Designing a nanobody against a ribonuclease P protein

The starting design is a nanobody whose three binding loops, CDR1 to CDR3, all rest on the ribonuclease P protein component of Candidatus Nitrosacidococcus. All structures and binding effects here are computed estimates that only experiments could confirm.

Target sequence: MKQLSFTRLMRLHRPIEFKQVFTTEKKVQSKIFTIFYRLNELSYPRLGMVIPRRHLSRAFDRNQIKRLVREGFRHRQKWLDGYDLIILSKKCISRSTYSELASTLDYQWEYLIKDFNIE

Starting nanobody: QVQLQESGGGLVQAGGSLRLSCAASGTFGKLIRSGWYRQAPGKEREFVAAIRHNGRTNYADSVKGRFTISRDNAKNTVYLQMNSLKPEDTAVYYCAVKAYLPGSNPTERYWGQGTQVTVSS

Co-folded model of the target and the binder:
């Protein structure tokens, strides 16, 4: 079974790339995350993540969330193809259990994939 | 809003070829997906082929290897090249697009009027 990877090309790097996605009016919100997205002209998706220290002060906690987000993205790359996405945390994340974070994010991923791929 | 103009249908012998065209006009930011569906008499409309804004294509199993979808972004036109046609391909072929509208407008799906393809044995 081939393992899906999360390559450097699939990351948003430059501030302008983040700005372009943030200025979009397309988003999916929950209590814990806002996912901004826009079309790109690439044959692959790209991911950005913003988890401010004011939402989670410890780096360990922020890195745990980033791993959860990357894993969800990595497994879904085929269906996210052609989009740039940014996952932005909300304040409520500090009061959320890991199970709540995972289930919320899975729901938001599946919502986007359904919308992106309706034939 | 988006308007679709289909062309290229007709009568052809089995084993022949046709090329369908679908020109999109109107107010839209980008066509997210453009594709073809078909409906034979007494049957439900079925998916044939689609092309996404980034060039990725999908085909129904029954047409893989025989049909090719392509587009010309300058003309906002989608094409369906149909080769090795069979009587079973006889149907009305519909162009359909999903448009990514500018601003906060929702994404919308639009359909053409259809063009008849008839494949004789």

Numbering runs sequentially along each chain, without an antibody scheme. In CDR1, K30 and I32 lie against target L39, while K30 and R33 form salt bridges with target E41 and E119 respectively. In CDR2, H53, N54 and R56 engage the target loops around N40 and D81. In CDR3, K98 pairs with target D115, and Y100 covers target K26 and L39.

Each variant makes replacements in the incumbent, the best nanobody so far, and is compared with it. Target residues are always marked as such.

Q: What does K30→Q + G103→N do?

A: The prediction is essentially unchanged, so the starting design stays. Q30 still leans on target L39 and trades the salt bridge to target E41 for a hydrogen bond, suggesting that a neutral polar group can serve here. In CDR3, N103 gives up glycine's faint contact.

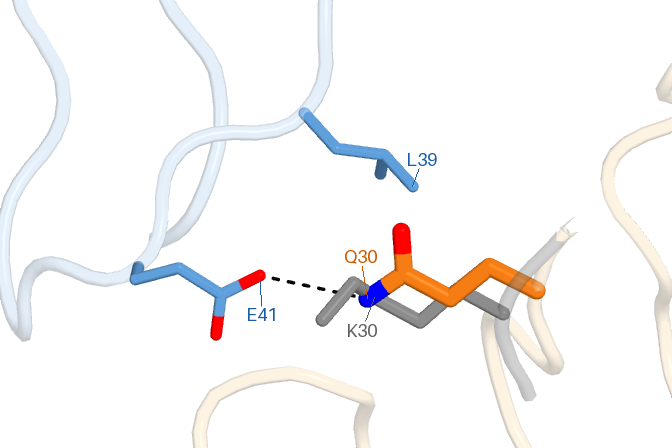
K30→Q beside target L39 and E41, with the old side chain gray, the new one orange and target residues blue. The close-ups each come from a single predicted structure, whose polar contacts are dashed; the text goes by what most predictions agree on, which may be fewer bonds.

Q: How does A50→V + R52→Y in CDR2 fare?

A: It is a predicted loss, with no reliable placement on the target. A50 made no lasting contact, and R52 only grazed target K78, D81, F116 and N117. Valine's branching or tyrosine's rigid ring may fit poorly, but the contacts do not settle it.

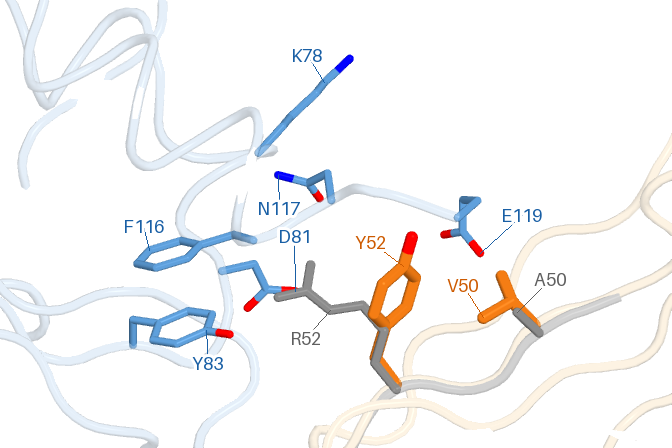
R52→Y and A50→V overlaid on the earlier pose, near target K78, D81 and N117.

Q: What about R33→S + R52→K?

A: A large predicted gain makes this the incumbent. S33 abandons the salt bridge to target E119 and hydrogen-bonds to the backbone of target I118. K52 forms a salt bridge with target D81 and hydrogen bonds to its backbone and to target N117. Framework residues Y37 and F47 now reach target I118 and E119 respectively. Smaller side chains plausibly let the target's C-terminal tail settle closer, though the replacements share the credit.

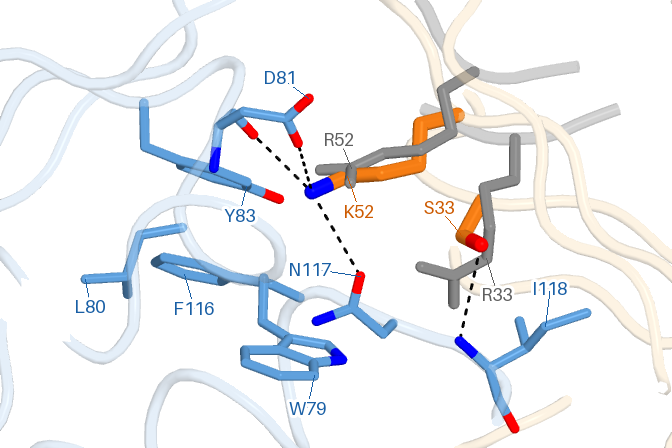
R52→K and R33→S among target D81, N117 and I118.

Q: What follows from K30→R + S34→R in CDR1?

A: The result is a large predicted loss, and the pose becomes uncertain. Arginine preserves the charge that K30 offered target E41. The more drastic change is at S34, which skimmed target I118 and may lack room for a long, charged side chain.

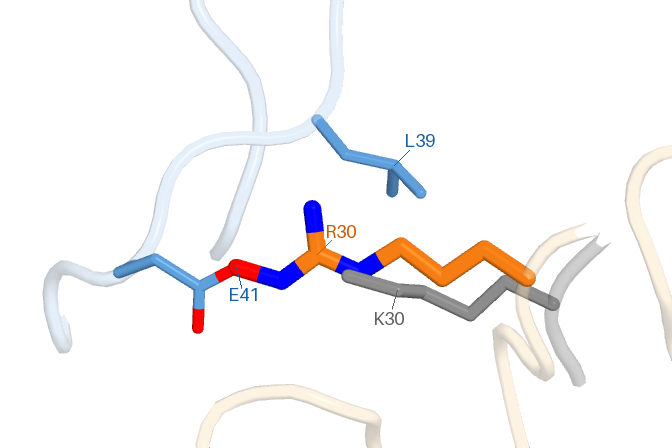
K30→R beside target L39 and E41.

Q: How does K98→I + S104→V in CDR3 compare?

A: It brings a large predicted loss and no dependable pose. K98 lay along target N117 and I118 and hydrogen-bonded to the backbone of target K114 and N117, which isoleucine's side chain cannot do. S104 held target K26 through its own backbone, as valine could, so suspicion falls on position 98.

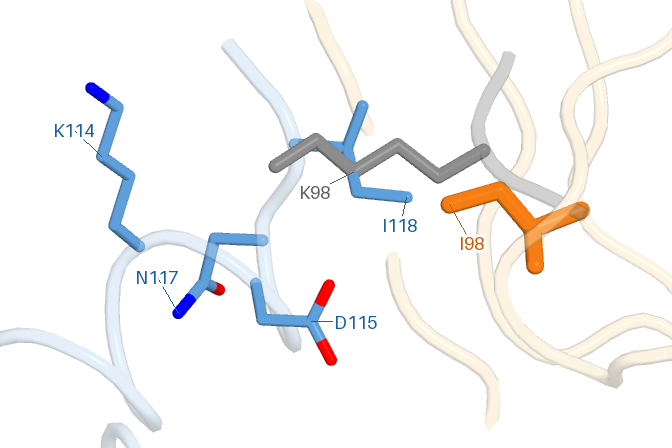
K98→I near target K114, D115, N117 and I118.

Q: What happens with I32→W + V97→I + L101→P + S104→P?

A: A large loss is predicted, with the placement unresolved. L101 and S104 both used their backbones to bond to target K26, and proline removes the amide hydrogen while restricting the loop. Tryptophan might also crowd target L39, where I32 rested. V97 had only brushed target I118. No single cause can be isolated.

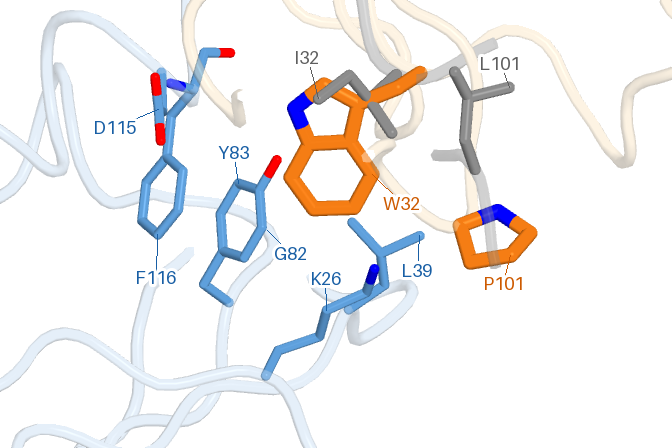
I32→W and L101→P overlaid on the earlier pose, near target K26, L39 and Y83.

Q: Where does P102→R + R109→K in CDR3 lead?

A: To a predicted gain, and both replacements are kept. Position 102 has no persistent contact before or after, and K109 retains arginine's hydrogen bond to the backbone of target I118. The new bonds arise elsewhere, from Y100 to target Y83 and from T107 to target D115, so the benefit may come from a resettled loop.

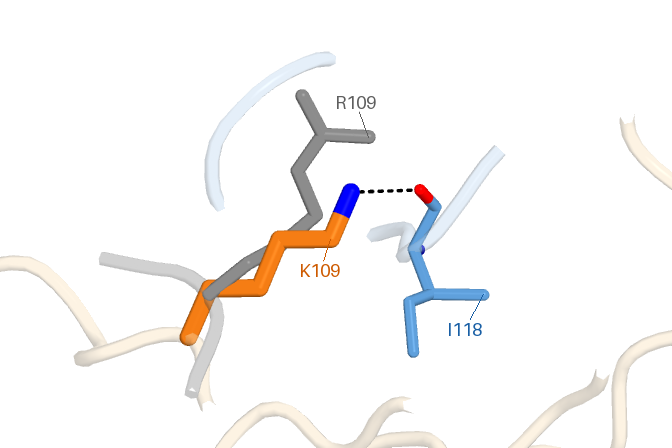
R109→K beside target I118.

Q: What is the effect of N58→D + P106→L?

A: This is a large predicted loss. In CDR2, N58 hydrogen-bonded to target E119. Aspartate gains a salt bridge with target K78 but brings negative charge close to that glutamate, probably an unfavorable trade. L106 loses proline's light contact with target Y111 and D115, and the salt bridge from K52 to target D81 disappears.

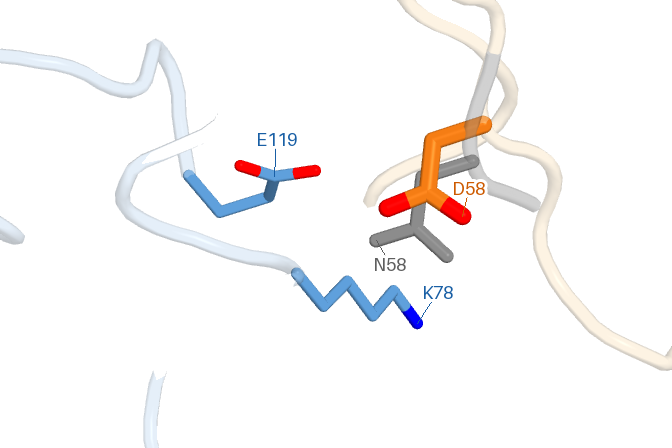
N58→D with target K78 and E119.

Q: What comes of K98→P + N105→D?

A: The pair gives a large predicted loss, and the nanobody sits differently. P98 touches target K114 and I118 but lacks lysine's hydrogen bonds. D105 loses asparagine's bond to the backbone of target K27. Both replacements remove side-chain donors, which backbone carbonyls need as partners.

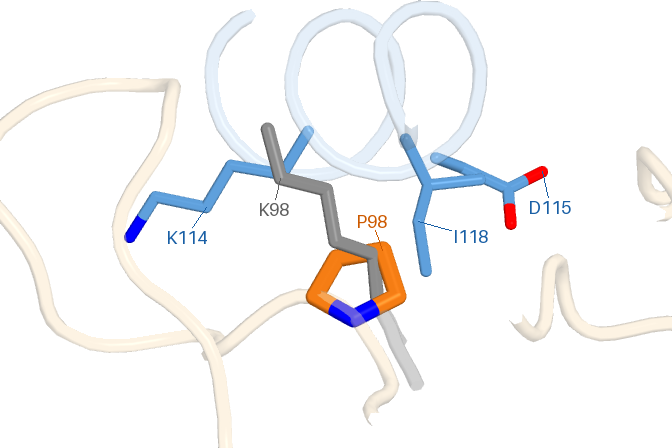
K98→P near target K114, D115 and I118, with the old binder overlaid on the new pose.

Q: And S33→D + K98→Y?

A: Predicted binding suffers a large loss, and no trustworthy pose emerges. S33 sat against target I118, so aspartate would bring negative charge toward an already acidic tail. Tyrosine is unlikely to reproduce the flexible reach of K98 to the target backbone. Either could be responsible.

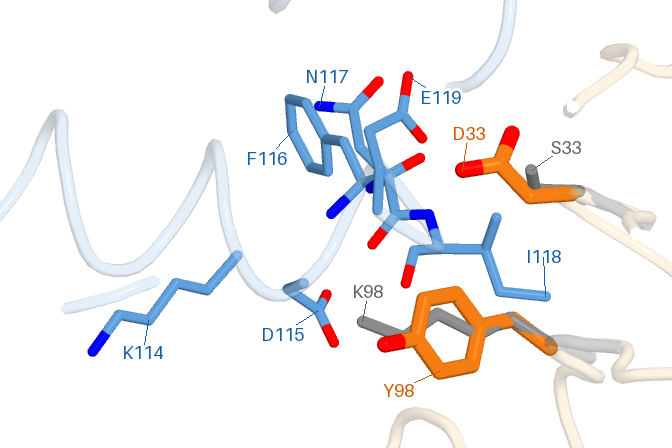
K98→Y and S33→D overlaid on the earlier pose, beside target residues K114 to E119.

Q: What does K52→R + P106→G produce?

A: It produces a large predicted loss. R52 keeps lysine's links to target D81 and N117 and even adds bonds to the backbone of target K78 and W79. However, N54 loses its bond to target D81, and Y100 its bond to target Y83. Arginine may disturb its neighbors, or glycine may loosen CDR3. Extra bonds at one position need not improve the whole interface.

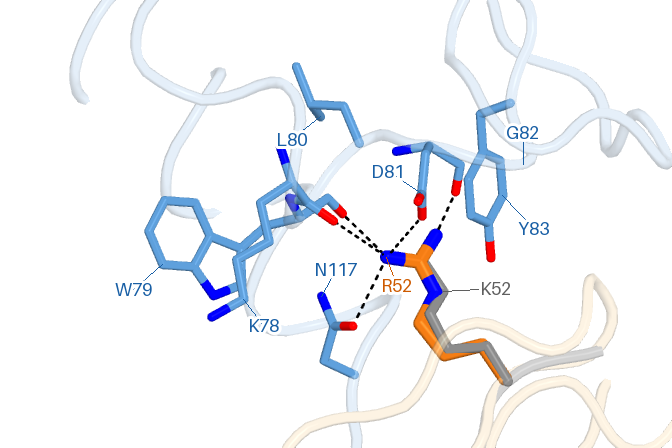
K52→R among target K78, W79, D81 and N117.

Q: How does K30→R + I32→P + S104→V + T107→N turn out?

A: A predicted gain carries all of these into the incumbent. R30 and P32 preserve contact with target L39, and R30 keeps the salt bridge to target E41. V104 makes a backbone bond to target K26. N107 stays on target D115 while also bonding to target K26 and Y83, a bridge that may explain the gain, although K52 loses its salt bridge. Evidently R30 and V104 can be tolerated, which points toward their partners in the earlier losses.

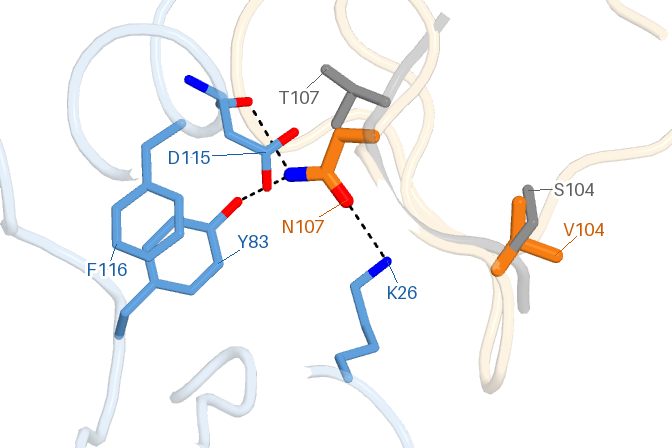
T107→N and S104→V near target K26, Y83 and D115.

Q: What does N58→Q + K109→M change?

A: It causes a large predicted loss, leaving the pose in doubt. N58 bonded to target K78 and E119, and glutamine's extra length may misplace the amide. Methionine lacks the amino group with which K109 bonded to the backbone of target I118.

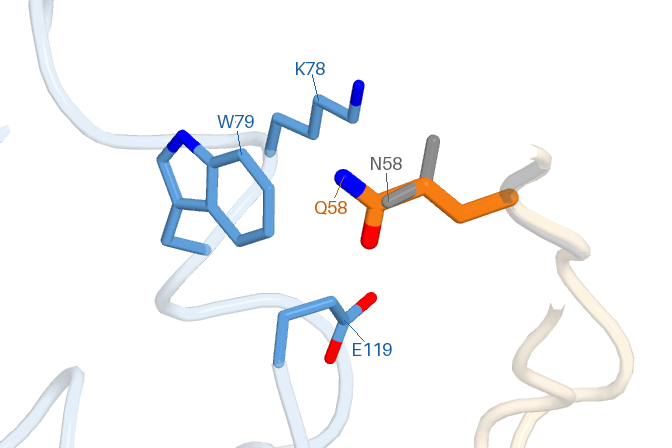
N58→Q overlaid on the earlier pose, near target K78, W79 and E119.

Q: What is the verdict on P32→I + P106→S?

A: A large predicted loss. I32 touches target L39 and Y83, but neighboring S33 loses its hold on target N117 and I118. S106 drifts from target Y37, Y111 and D115 toward target K26. Since isoleucine served in earlier incumbents, the shape that proline gives CDR3 may matter, though neither replacement is tested alone.

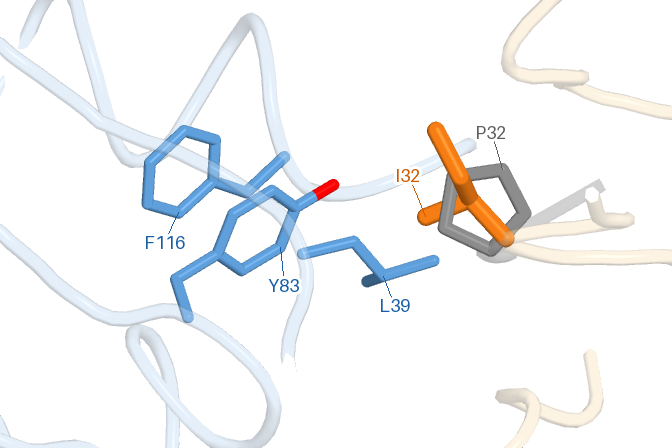
P32→I near target L39, Y83 and F116.

Q: How does G35→K + A50→M perform?

A: The prediction shows a large loss, with no convincing placement. G35 in CDR1 and A50 in CDR2 both lay by target I118. Longer side chains probably fill the space that this isoleucine occupies.

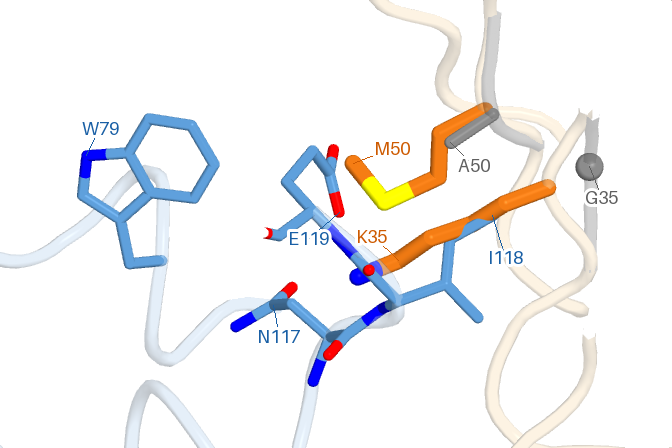
A50→M and G35→K overlaid on the earlier pose, near target N117, I118 and E119.

Q: What results from K98→V + G103→S?

A: A large predicted loss results. V98 keeps contact with target I118 but gives up target D115, N117 and the bond to the backbone of target K114. K109 shifts to that backbone, releasing target I118. S103 remains peripheral, so the short, nonpolar valine seems the likelier cause.

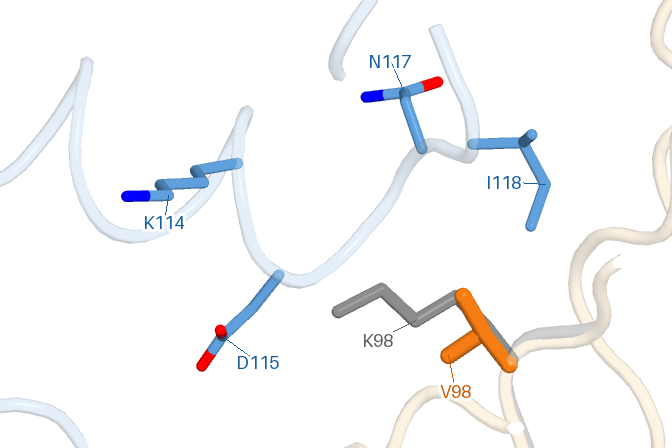
K98→V near target K114, D115, N117 and I118.

Q: What about G103→H + N107→R?

A: This variant is a predicted loss. R107 forms a salt bridge with target D115 and reaches target Y111, but approaches the like-charged target K114 and drops asparagine's bonds to target K26 and Y83. H103 finds no stable partner. The new ion pair apparently cannot compensate.

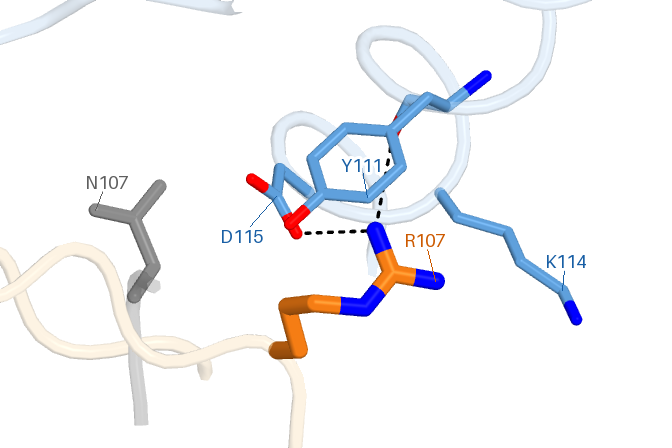
N107→R near target Y111, K114 and D115, with the old binder overlaid on the new pose.

Q: What happens under R30→S + R56→Y + N105→D + N107→H?

A: Together they give a large predicted loss. S30 and Y56 forfeit the salt bridges to target E41 and D81 respectively, with tyrosine turning to target K78. D105 loses asparagine's contacts with target E25, K26 and Y37. H107 lies along the target helix from Y111 to D115, leaving target K26 and Y83. The damage is too widespread to apportion.

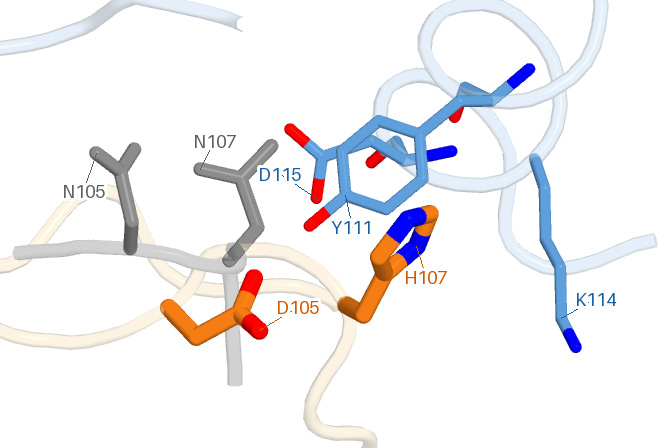
N107→H and N105→D near target Y111, K114 and D115, with the old binder overlaid on the new pose.

Q: How does H53→S + N54→Y + G103→L + N105→W come out?

A: As a large predicted loss. S53 gives up histidine's contacts with target L39, N40 and G82. Y54 still bonds to target D81 but no longer to the backbone of target L42. W105 stays against target K26, exchanging bonds to target E25 and Y37 for one to the backbone of target K27, while L103 hardly engages. The added bulk seems a poor substitute for well-placed polar groups.

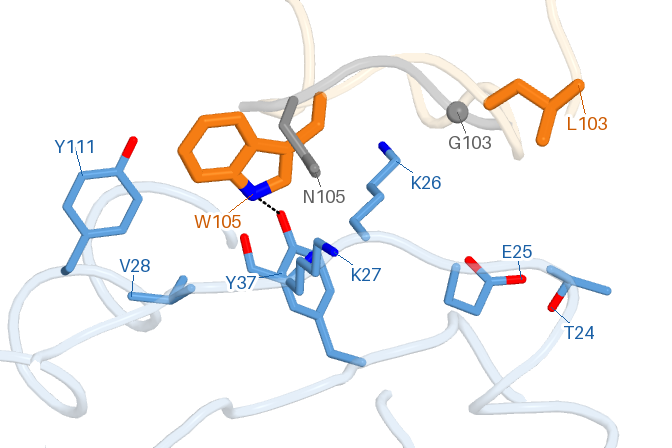
N105→W and G103→L near target E25, K26, K27 and Y37.

The best design overall carries K30→R + I32→P + R33→S + R52→K + P102→R + S104→V + T107→N + R109→K. It shows a large predicted gain over the start, and its interface is modelled with confidence.

Final nanobody: QVQLQESGGGLVQAGGSLRLSCAASGTFGRLPSSGWYRQAPGKEREFVAAIKHNGRTNYADSVKGRFTISRDNAKNTVYLQMNSLKPEDTAVYYCAVKAYLRGVNPNEKYWGQGTQVTVSS

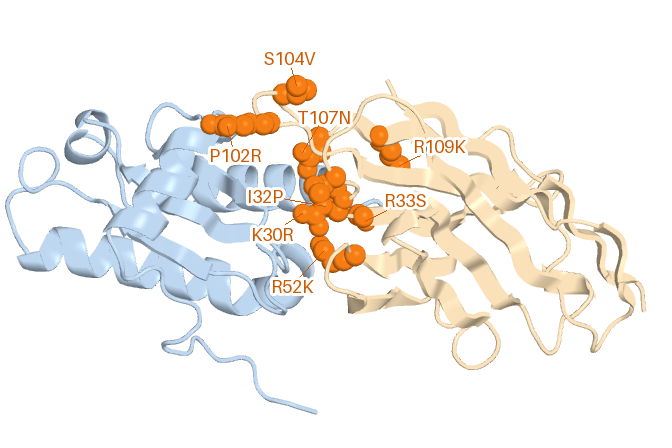
The final complex, with the target pale blue, the binder pale orange and side chains that differ from the start as orange spheres.

The predictions favor a binder that leaves room for the target's tail, especially target I118. That means small side chains at binder positions 33, 34, 35 and 50, with framework Y37 and F47 alongside. Lysines at 98 and 109 supply hydrogen bonds to the target backbone, and neutral N58 suits the oppositely charged target K78 and E119.

Target L39 is best covered by binder R30, P32, H53 and Y100, while target D81 draws polar or basic partners in K52, N54 and R56. In CDR3, the predictions favor N105 and N107 around target K26, with P106 between them.

They disfavor bulk beside the tail, acidic residues at binder positions 33, 58 and 105, and replacing K98 or P106. Because every variant combines replacements, each of these preferences remains an inference.